The antibody Fv covers a largely helical patch of ArsD, the arsenical resistance operon trans-acting repressor of Desulfocurvibacter africanus, where hydrophobic and basic side chains lie beside polar loops. All structures and binding outcomes here are computed rather than measured, and may be mistaken.

Target sequence: MPNVIIDLYIPHASCPCSPARNDPKADRFNTLLLDLKEQRPGLAYRVFALNTHFAMFKTNLQVAAVLRDEGHDALPLIFVEGELRFKGSYPVREELEAVLNERENTGRLGA

Starting design: VH: EVKLVESGGGLVAPGGSLKLSCAASGFTFSRAPMSWVRQTPEKRLEWVAYISYDGATKYYPDTVKGRFTISRDNAKNTLYLQMSSLKSEDTAIYYCIRDSIDTEYWGQGTTLTVSS VL: DVLMTQTPLSLPVSLGDQASISCRSSQTLGNPNLPEALEWYLQKPGQSPKLLIYRVPSLSSGVPDRFSGSGSGTDFTLKISRVEAEDLGVYYCFQQSEGSRTFGGGTKLEIK

The predicted pose of the binder on its target:
């Protein structure tokens, strides 16, 4: 079982069939997540796109409230262990690693 | 004020075709997922089509798949349902629905009757 | 396909009573393929359905707090703590995923 889960809520899923419509910032962040997953045992992440997973946006009350109040422009929303840590932009590697390192103070990633 | 106005219903023979329209106003249409839901004479509600806000994703139940096509024109704030190979069991009131995260808006409905 | 079974079909009550309506899913909800975004609707006579609960237990905007939703997995309940005359109509539960959206068969709330 993974020790740390990152949940990522984004406006639209990347599609190899339409690369011009893909967001290069989202693609770069996905590459960062893949790299971090290789380096950190127990790290996992899930990606929910508004155009393919609309019902999932209703299941998280913080996501629902943000979308109701601010709309699509508030995306991405990035949760670490259920806590919203980044909103409106993708963090750089150092910012994300700082959050992950906070949770390792007992030898385990945690809330 | 959110307003959804369906049109295009009527009487059609079995095997026929009909296109429904839904004019939307009072919200940013291009940012809302849309659906068509029908209510049969027996008062059952049946979802028949879904389209994502950007039109990239469409879903249908098996009962209408291959016969119905949902589409949207975000420049005209209009949702469509193209129906073909109509059957008597397609007789219903058809509602246009704007889905929102914590609310949902339904039109007044337009009636399709499929009768020989 | 996910089947939603509602009971009872008809529920006669007196004003001020508590009412309870059950909805059962043929498949367990609560994962990304079958999200637990179970909704409840009320259709009053002569009107289109109106959303009461947009995902159990969360009320839609403007819905009075005498309505409450509970449950998880396969079993869901809508309760009205004190039935008022304006609550008359047919109640529907609704499951939603990206490839499957299914209403329950309906429960008619009747005031004696």
């Amino acid at each position: 079982m993974p020790n740390v889960i990152i949940d990522l809520y984004i406006p639209h899923a990347s599609c190899p069939c339409s690369p011009a419509r893909n967001d290069p910032k989202a693609d770069r962040f996905n590459t960062l997540l893949l790299d971090l997953k290789e380096q950190r045992p127990g790290l996992a992440y899930r990606v929910f796109a508004l155009n393919t997973h609309f019902a999932m946006f209703k299941t998280n009350l913080q996501v629902a409230a943000v979308l109701r109040d601010e709309g699509h422009d508030a995306l991405p929303l990035i949760f670490v262990e259920g806590e919203l840590r980044f909103k409106g932009s993708y963090p750089v590697r150092e910012e994300l690693e700082a959050v992950l390192n906070e949770r390792e103070n007992t030898g385990r990633l945690g809330a | 004020e959110v307003k959804l106005v369906e049109s295009g219903g009527g009487l059609v023979a079995p095997g026929g075709s009909l296109k429904l329209s839904c004019a939307a106003s009072g919200f940013t249409f291009s940012r809302a997922p849309m659906s068509w839901v029908r209510q049969t004479p027996e008062k059952r509600l049946e979802w028949v089509a879904y389209i994502s806000y950007d039109g990239a994703t469409k879903y249908y139940p098996d009962t209408v798949k291959g016969r119905f096509t949902i589409s949207r024109d975000n420049a005209k704030n209009t949702l469509y349902l193209q129906m073909s190979s109509l059957k008597s069991e397609d007789t219903a009131i058809y509602y246009c629905i704007r889905d929102s995260i914590d609310t949902e808006y339904w039109g007044q409905g337009t009636t399709l009757t499929v009768s020989s | 396909d996910v089947l939603m079974t509602q009971t009872p079909l008809s529920l006669p009550v007196s004003l001020g009573d508590q009412a309870s309506i059950s909805c059962r899913s043929s498949q367990t909800l609560g994962n990304p393929n079958l999200p637990e975004a179970l909704e409840w609707y009320l259709q009053k006579p002569g009107q289109s359905p109106k959303l009461l609960i947009y995902r159990v237990p969360s009320l839609s905007s403007g819905v009075p707090d005498r309505f409450s939703g509970s449950g998880s997995g396969t079993d869901f309940t809508l309760k009205i703590s004190r039935v008022e005359a304006e609550d008359l109509g047919v109640y529907y539960c609704f499951q939603q995923s990206e490839g499957s959206r299914t209403f329950g068969g309906g429960t008619k709330l009747e005031i004696k």

Binder residues carry the prefix H: (heavy chain) or L: (light chain), and target residues have none. Numbering is sequential along each chain. At the start, CDR-H3 rests against F54, K58 and R68, CDR-H2 meets N51, CDR-H1 reaches H72, and the light chain mainly covers T52 to L61. Each candidate is built on the current lead, the best design so far, and its edits are discarded unless it takes over.

Relative to the starting design, the candidate with H:D102P, L:P32G and L:Y54I probably binds far worse. Proline removes the CDR-H3 acid paired with R68, and glycine removes the CDR-L1 ring lying against F48. Framework residue L:Y54 only grazes the target. The candidate cannot be placed reliably, so its own contacts are unknown.

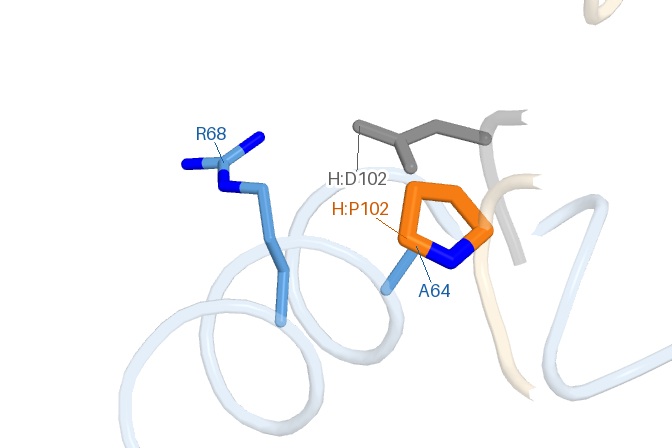
H:D102P is shown beside A64 and R68, with the old side chain gray, the new one orange and target residues blue. These views use one predicted model apiece and draw its polar contacts as dashes; a bond that most other predictions lack is treated as absent in the text.

Carrying H:D99R, H:I101V and L:E98N, the modelled complex appears far less stable than the current lead, and has no dependable geometry. H:D99 in CDR-H3 forms a salt bridge with K58, so arginine plausibly turns attraction into repulsion. The other edits shorten a side chain against F54 and F57 and alter a CDR-L3 residue that hydrogen-bonds to the backbone of F54 and A55.

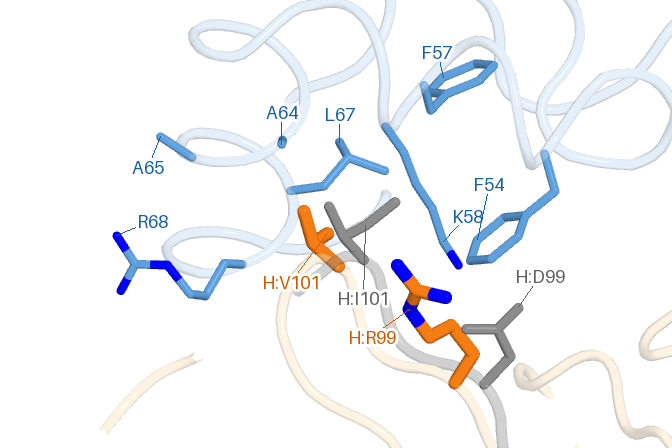
H:I101V and H:D99R are laid onto the earlier pose, near F54, F57 and K58.

The variant with H:A56D, H:I101V and L:N33Q is set against the current lead, and its predicted binding is superior. In CDR-H2, an alanine that skims N51 becomes an aspartate that forms a salt bridge with R21, while nearby H:D54 gains a hydrogen bond to H12. H:V101 loses contact with K58 but retains the hydrophobic F54, F57, A64 and L67. Neither residue at L:33 steadily engages the target. The new charge pair is a plausible source of the gain, though it is not isolated. All three edits carry forward.

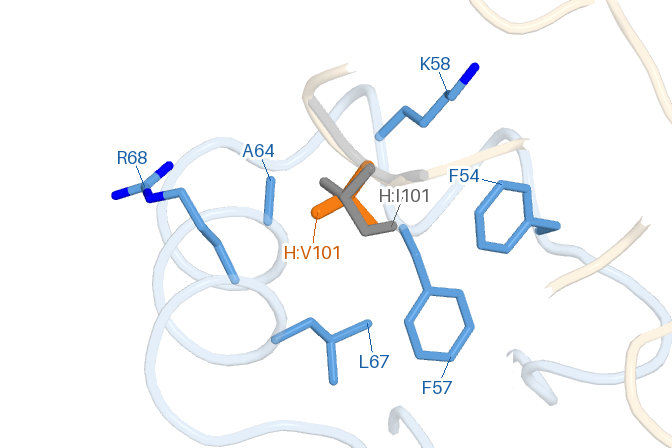
H:I101V is shown among F54, F57, A64 and L67.

Per the model, combining L:E39A, L:Y54E and L:R55F probably impairs recognition of the target severely. Alanine deletes a CDR-L1 salt bridge to K58, phenylalanine replaces the CDR-L2 arginine lying along T59 and L61, and glutamate puts charge near L61 and R68. No clear binding mode emerges, but losing a partner of K58 may contribute.

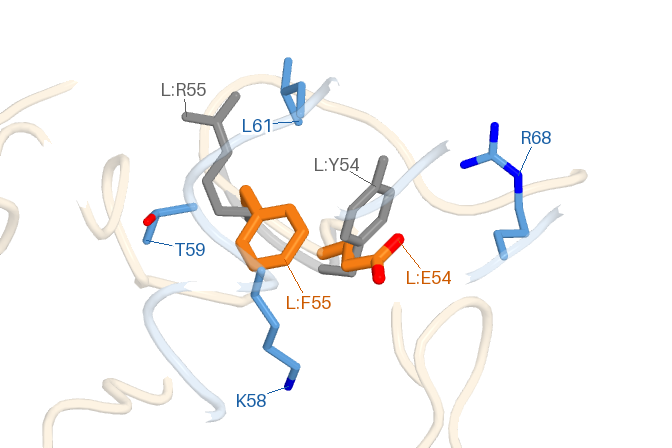
L:R55F and L:Y54E are overlaid on the earlier pose, beside T59, L61 and R68.

Relative to the current lead, the candidate with H:S100D, L:L59R and L:E98D is predicted to bind much more weakly. H:S100 lightly touches F54 and K58, L:L59 has no lasting contact, and L:E98 rests on T52 and H53. The new contacts are unresolved. A shorter acid at L:98 may fall short of that loop, or charge beside F54 may be costly.

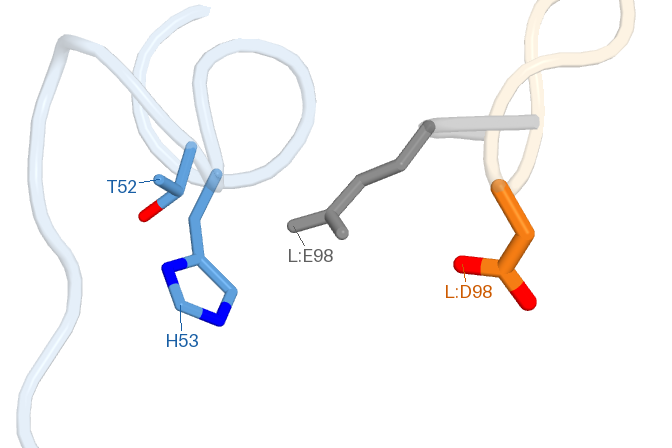
L:E98D is shown with T52 and H53.

With H:T57S, H:V101I and L:E98Q, the computed complex appears much less stable than the current lead. H:T57 in CDR-H2 hydrogen-bonds to the N51 backbone, and serine keeps a hydroxyl. Isoleucine restores the starting residue, and glutamine keeps the size of glutamate. The old contacts do not explain so large a loss, and no trustworthy new ones are available.

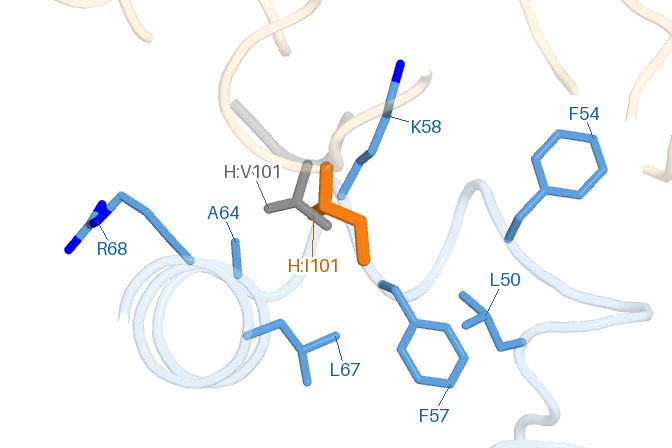
H:V101I is shown among F54, F57, A64 and L67.

When the variant with H:Y50W, H:D56T and L:S58R is set against the current lead, its predicted binding is far inferior. Threonine gives up the salt bridge to R21, consistent with that pair being useful. However, the other edits add bulk at glancing contacts with F54 and L61, and the uncertain placement leaves the cause open.

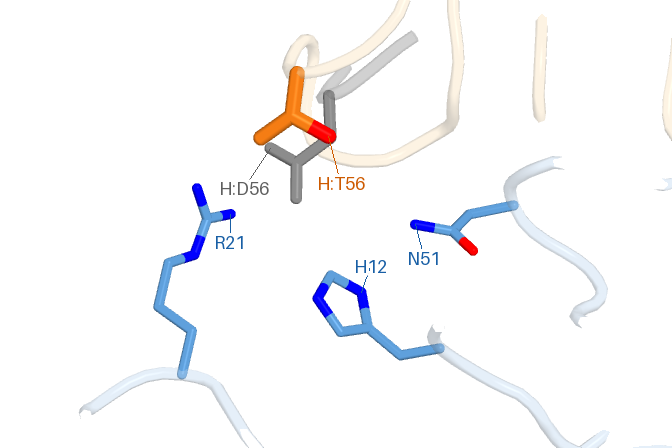
H:D56T is laid onto the earlier pose, near H12, R21 and N51.

According to the model, H:R31S, H:S100D and L:E98D together probably impair recognition sharply. Serine cannot reproduce the salt bridge from H:R31 to D73, and offers less surface to H72. The candidate finds no settled position. H:S100D and L:E98D also occur together in an earlier large loss, which casts suspicion on that pair.

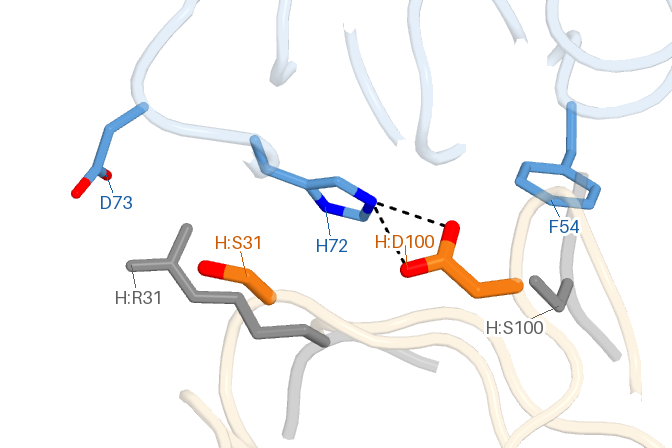
H:R31S and H:S100D are shown with F54, H72 and D73.

Compared with the current lead, the candidate with H:R31Y, H:Y50D and H:D54N is expected to bind far worse. It removes the charge facing D73, puts an acid near the F54 ring and neutralizes the aspartate that hydrogen-bonds to H12 and N51. Any of these could matter, and there is no reliable structure to separate them.

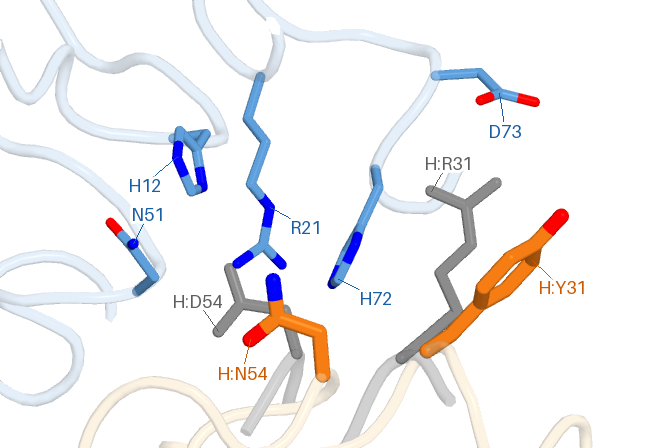
H:R31Y and H:D54N are overlaid on the earlier pose, with H12, N51, H72 and D73.

Carrying L:A37S, L:Y54F and L:S97F, the modelled complex appears far less stable than the current lead. All three original residues make only marginal contacts, which do not account for the result. Phenylalanine at L:97 might crowd A55, but the new arrangement is undetermined.

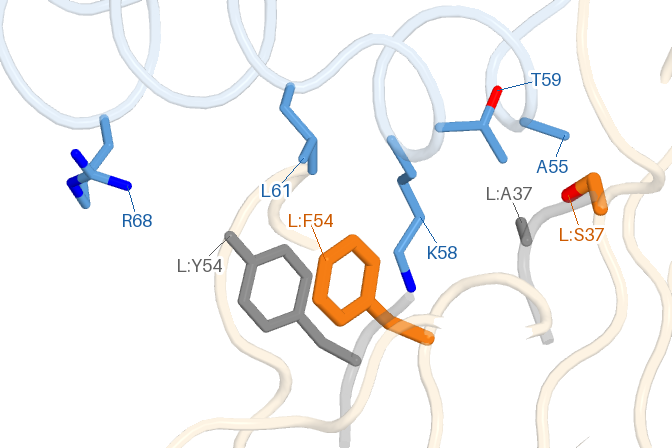
L:A37S and L:Y54F are shown near A55, K58, T59 and L61.

The variant with H:S100R, H:D102L and L:S58G is compared with the current lead, and its computed binding is much poorer. Leucine cannot pair with R68 as aspartate does, arginine brings positive charge near K58, and glycine removes a side chain that brushes L61. Although no pose is established, a more positive CDR-H3 seems ill suited to this basic surface.

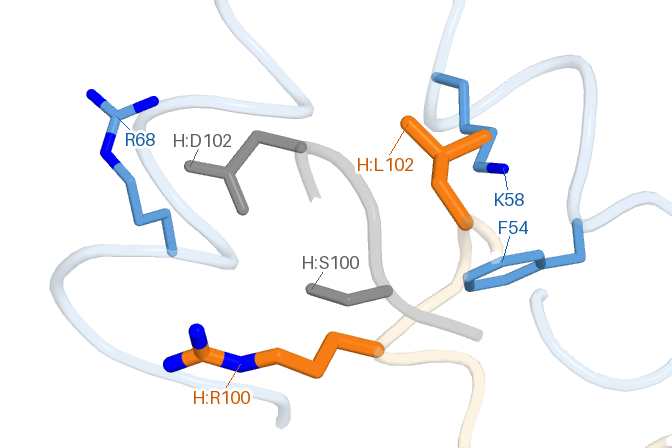
H:D102L and H:S100R are laid onto the earlier pose, beside F54, K58 and R68.

Per the model, the set H:D99I, L:Q96W and L:E98S probably weakens recognition greatly. Two polar partners of K58 change at once, the salt-bridging H:D99 and the hydrogen-bonding L:Q96 of CDR-L3, while serine offers less to T52 and H53. The resulting contacts are uncertain, but enclosing a lysine in bulky, largely nonpolar groups is likely unfavorable.

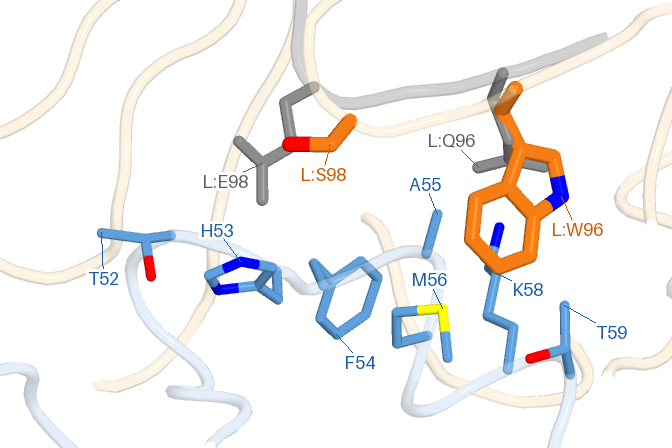
L:Q96W and L:E98S are overlaid on the earlier pose, near T52, H53 and K58.

Relative to the current lead, the candidate with H:Y53K, H:S100A and L:P35I is predicted to bind far worse, and it lacks a credible pose. H:Y53 in CDR-H2 nestles against L50, N51 and H72 and hydrogen-bonds to the P11 backbone, a combination that flexible lysine is unlikely to match. Replacing L:P35, which lies on A55 and M56, may add to the loss.

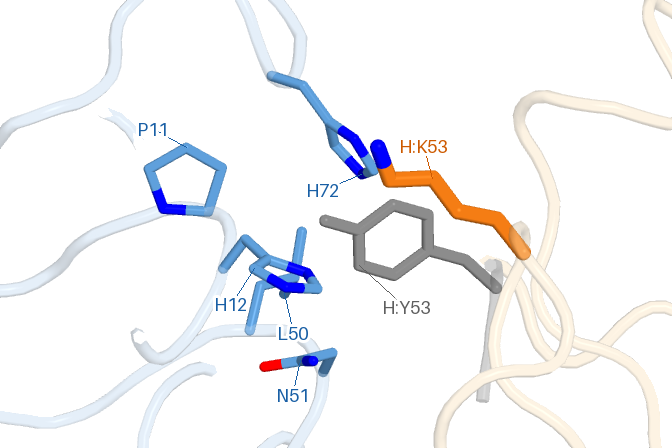
H:Y53K is laid onto the earlier pose, among P11, L50, N51 and H72.

With H:T57E, H:D99N and L:E36S, the predicted complex appears much less stable than the current lead. Asparagine preserves the shape of H:D99 but cannot form its salt bridge with K58. Glutamate replaces the threonine bonded to the N51 backbone, and L:E36 only skims T59. The geometry is unresolved, but the result again suggests that the acid at H:99 matters.

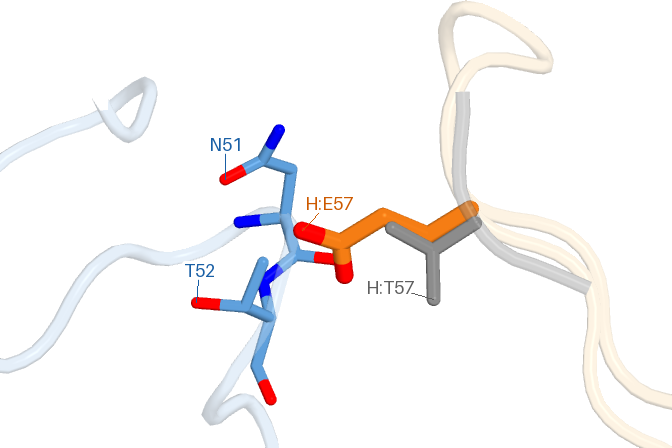
H:T57E is overlaid on the earlier pose, next to N51 and T52.

The variant with H:R31S, H:D102E and L:S60A is set against the current lead, and its modelled binding is superior. H:S31 keeps the backbone hydrogen bond to H72 while losing arginine's other contacts, so the D73 salt bridge seems dispensable. H:E102 maintains the packing and salt bridge with R68, and L:60 has no steady contact before or after. Elsewhere, H:D56 gains a hydrogen bond to H12, which may help, since contacts at the edited sites do not explain the gain. This candidate becomes the current lead.

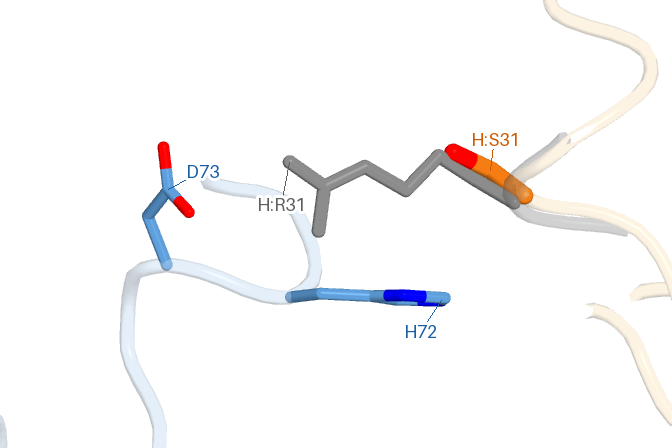
H:R31S is shown with H72 and D73.

In the model, H:Y53F, H:S100R and H:V101P together probably impair recognition severely, leaving no well-defined complex. Phenylalanine lacks the hydroxyl for bonding to the P11 backbone, and arginine again adds positive charge near K58. Proline may also distort CDR-H3 where valine meets F54, F57, A64 and L67.

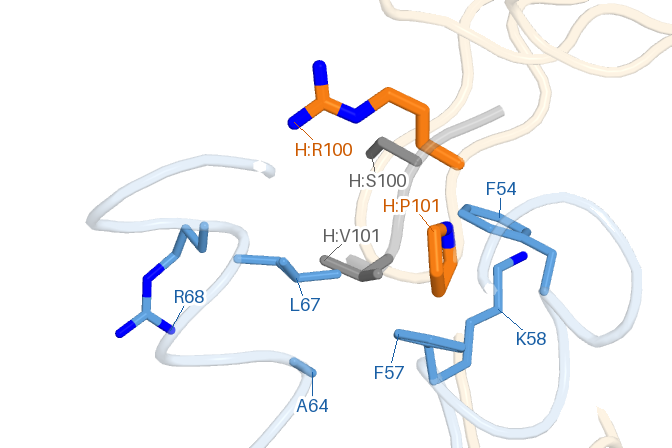
H:V101P and H:S100R are laid onto the earlier pose, near F54, F57, K58 and L67.

Against the current lead, the candidate with H:T57A, L:E36Q and L:Q96E is expected to bind far worse. Alanine has no hydroxyl to offer the N51 backbone, a possible cause. The light-chain edits neutralize a residue at the edge of T59 and make a hydrogen-bonding partner of K58 acidic. Their new contacts cannot be assigned with confidence.

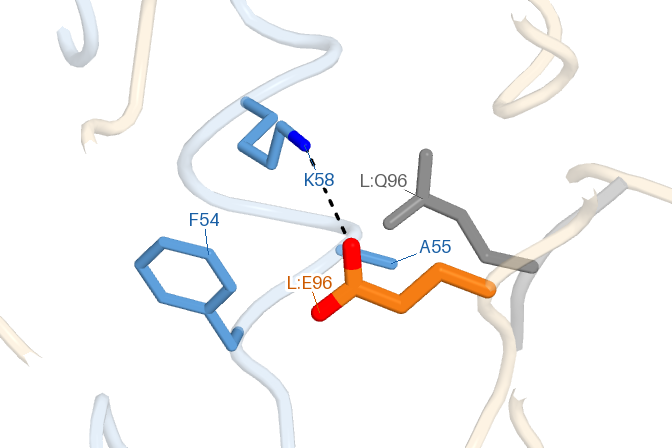
L:Q96E is shown with F54, A55 and K58.

Carrying L:Q96E, L:E98N and L:G99E, the modelled complex appears more stable than the current lead. L:E96 turns a hydrogen bond with K58 into a salt bridge. L:E98, by now only grazing T52 and H53, gives way to an asparagine that rests on H53 and hydrogen-bonds to the backbone of A55 and M56, a role well suited to an amide. L:99 makes no steady contact in either form, and L:P35 gains contact with T59. Both L:Q96E and L:E98N also occur in earlier losses, so their companion edits or background probably matter. All three edits are kept.

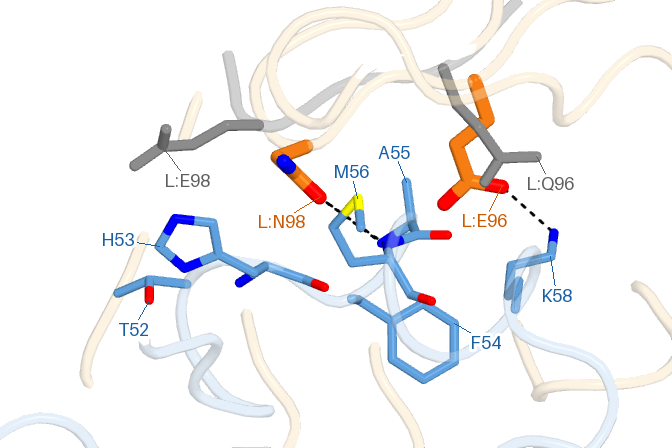
L:E98N and L:Q96E are shown with H53, A55, M56 and K58.

This last candidate is the best overall, combining H:R31S, H:A56D, H:I101V, H:D102E, L:N33Q, L:S60A, L:Q96E, L:E98N and L:G99E. It is predicted to bind far better than the start, with moderate confidence in its interface.

Final design: VH: EVKLVESGGGLVAPGGSLKLSCAASGFTFSSAPMSWVRQTPEKRLEWVAYISYDGDTKYYPDTVKGRFTISRDNAKNTLYLQMSSLKSEDTAIYYCIRDSVETEYWGQGTTLTVSS VL: DVLMTQTPLSLPVSLGDQASISCRSSQTLGNPQLPEALEWYLQKPGQSPKLLIYRVPSLASGVPDRFSGSGSGTDFTLKISRVEAEDLGVYYCFQESNESRTFGGGTKLEIK

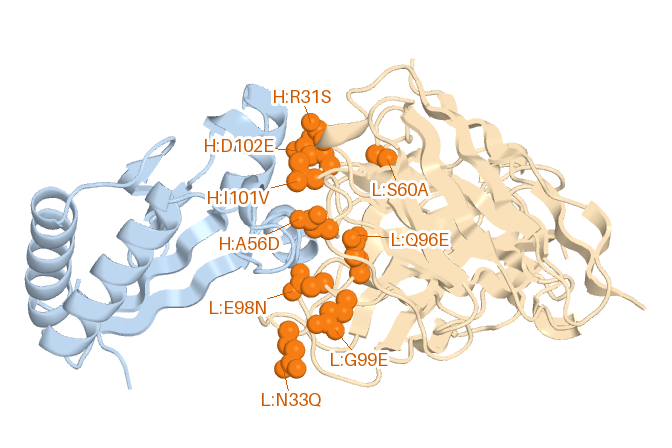
The final complex has the target in pale blue and the binder in pale orange, with side chains that differ from the start as orange spheres.

Taken together, the predictions favor acids facing the target's basic residues. K58 forms salt bridges with H:D99, H:E104, L:E39 and L:E96 in the final complex, and R21 pairs with H:D56. An acid is also favored at H:102 beside R68, although only packing remains there in the final structure. The patch of F54, F57, A64 and L67 suits a compact, branched hydrophobic residue at H:101, while prolines at H:33, L:32 and L:35 cover F54, F48 and M56. Around these, the favored residues hydrogen-bond to the target: H:Y53, H:T57 and L:N98 to its backbone, and H:D54 to H12. A small serine suffices at H:31.

The predictions disfavor removing the acids around K58, adding positive charge to CDR-H3, and placing proline at H:101 or H:102. Every candidate that replaces H:Y53, H:T57, H:S100 or L:Y54 also fares far worse, even when the substitution is conservative. Because the edits always come in threes, these preferences are inferences from combinations, and none is established for a single residue.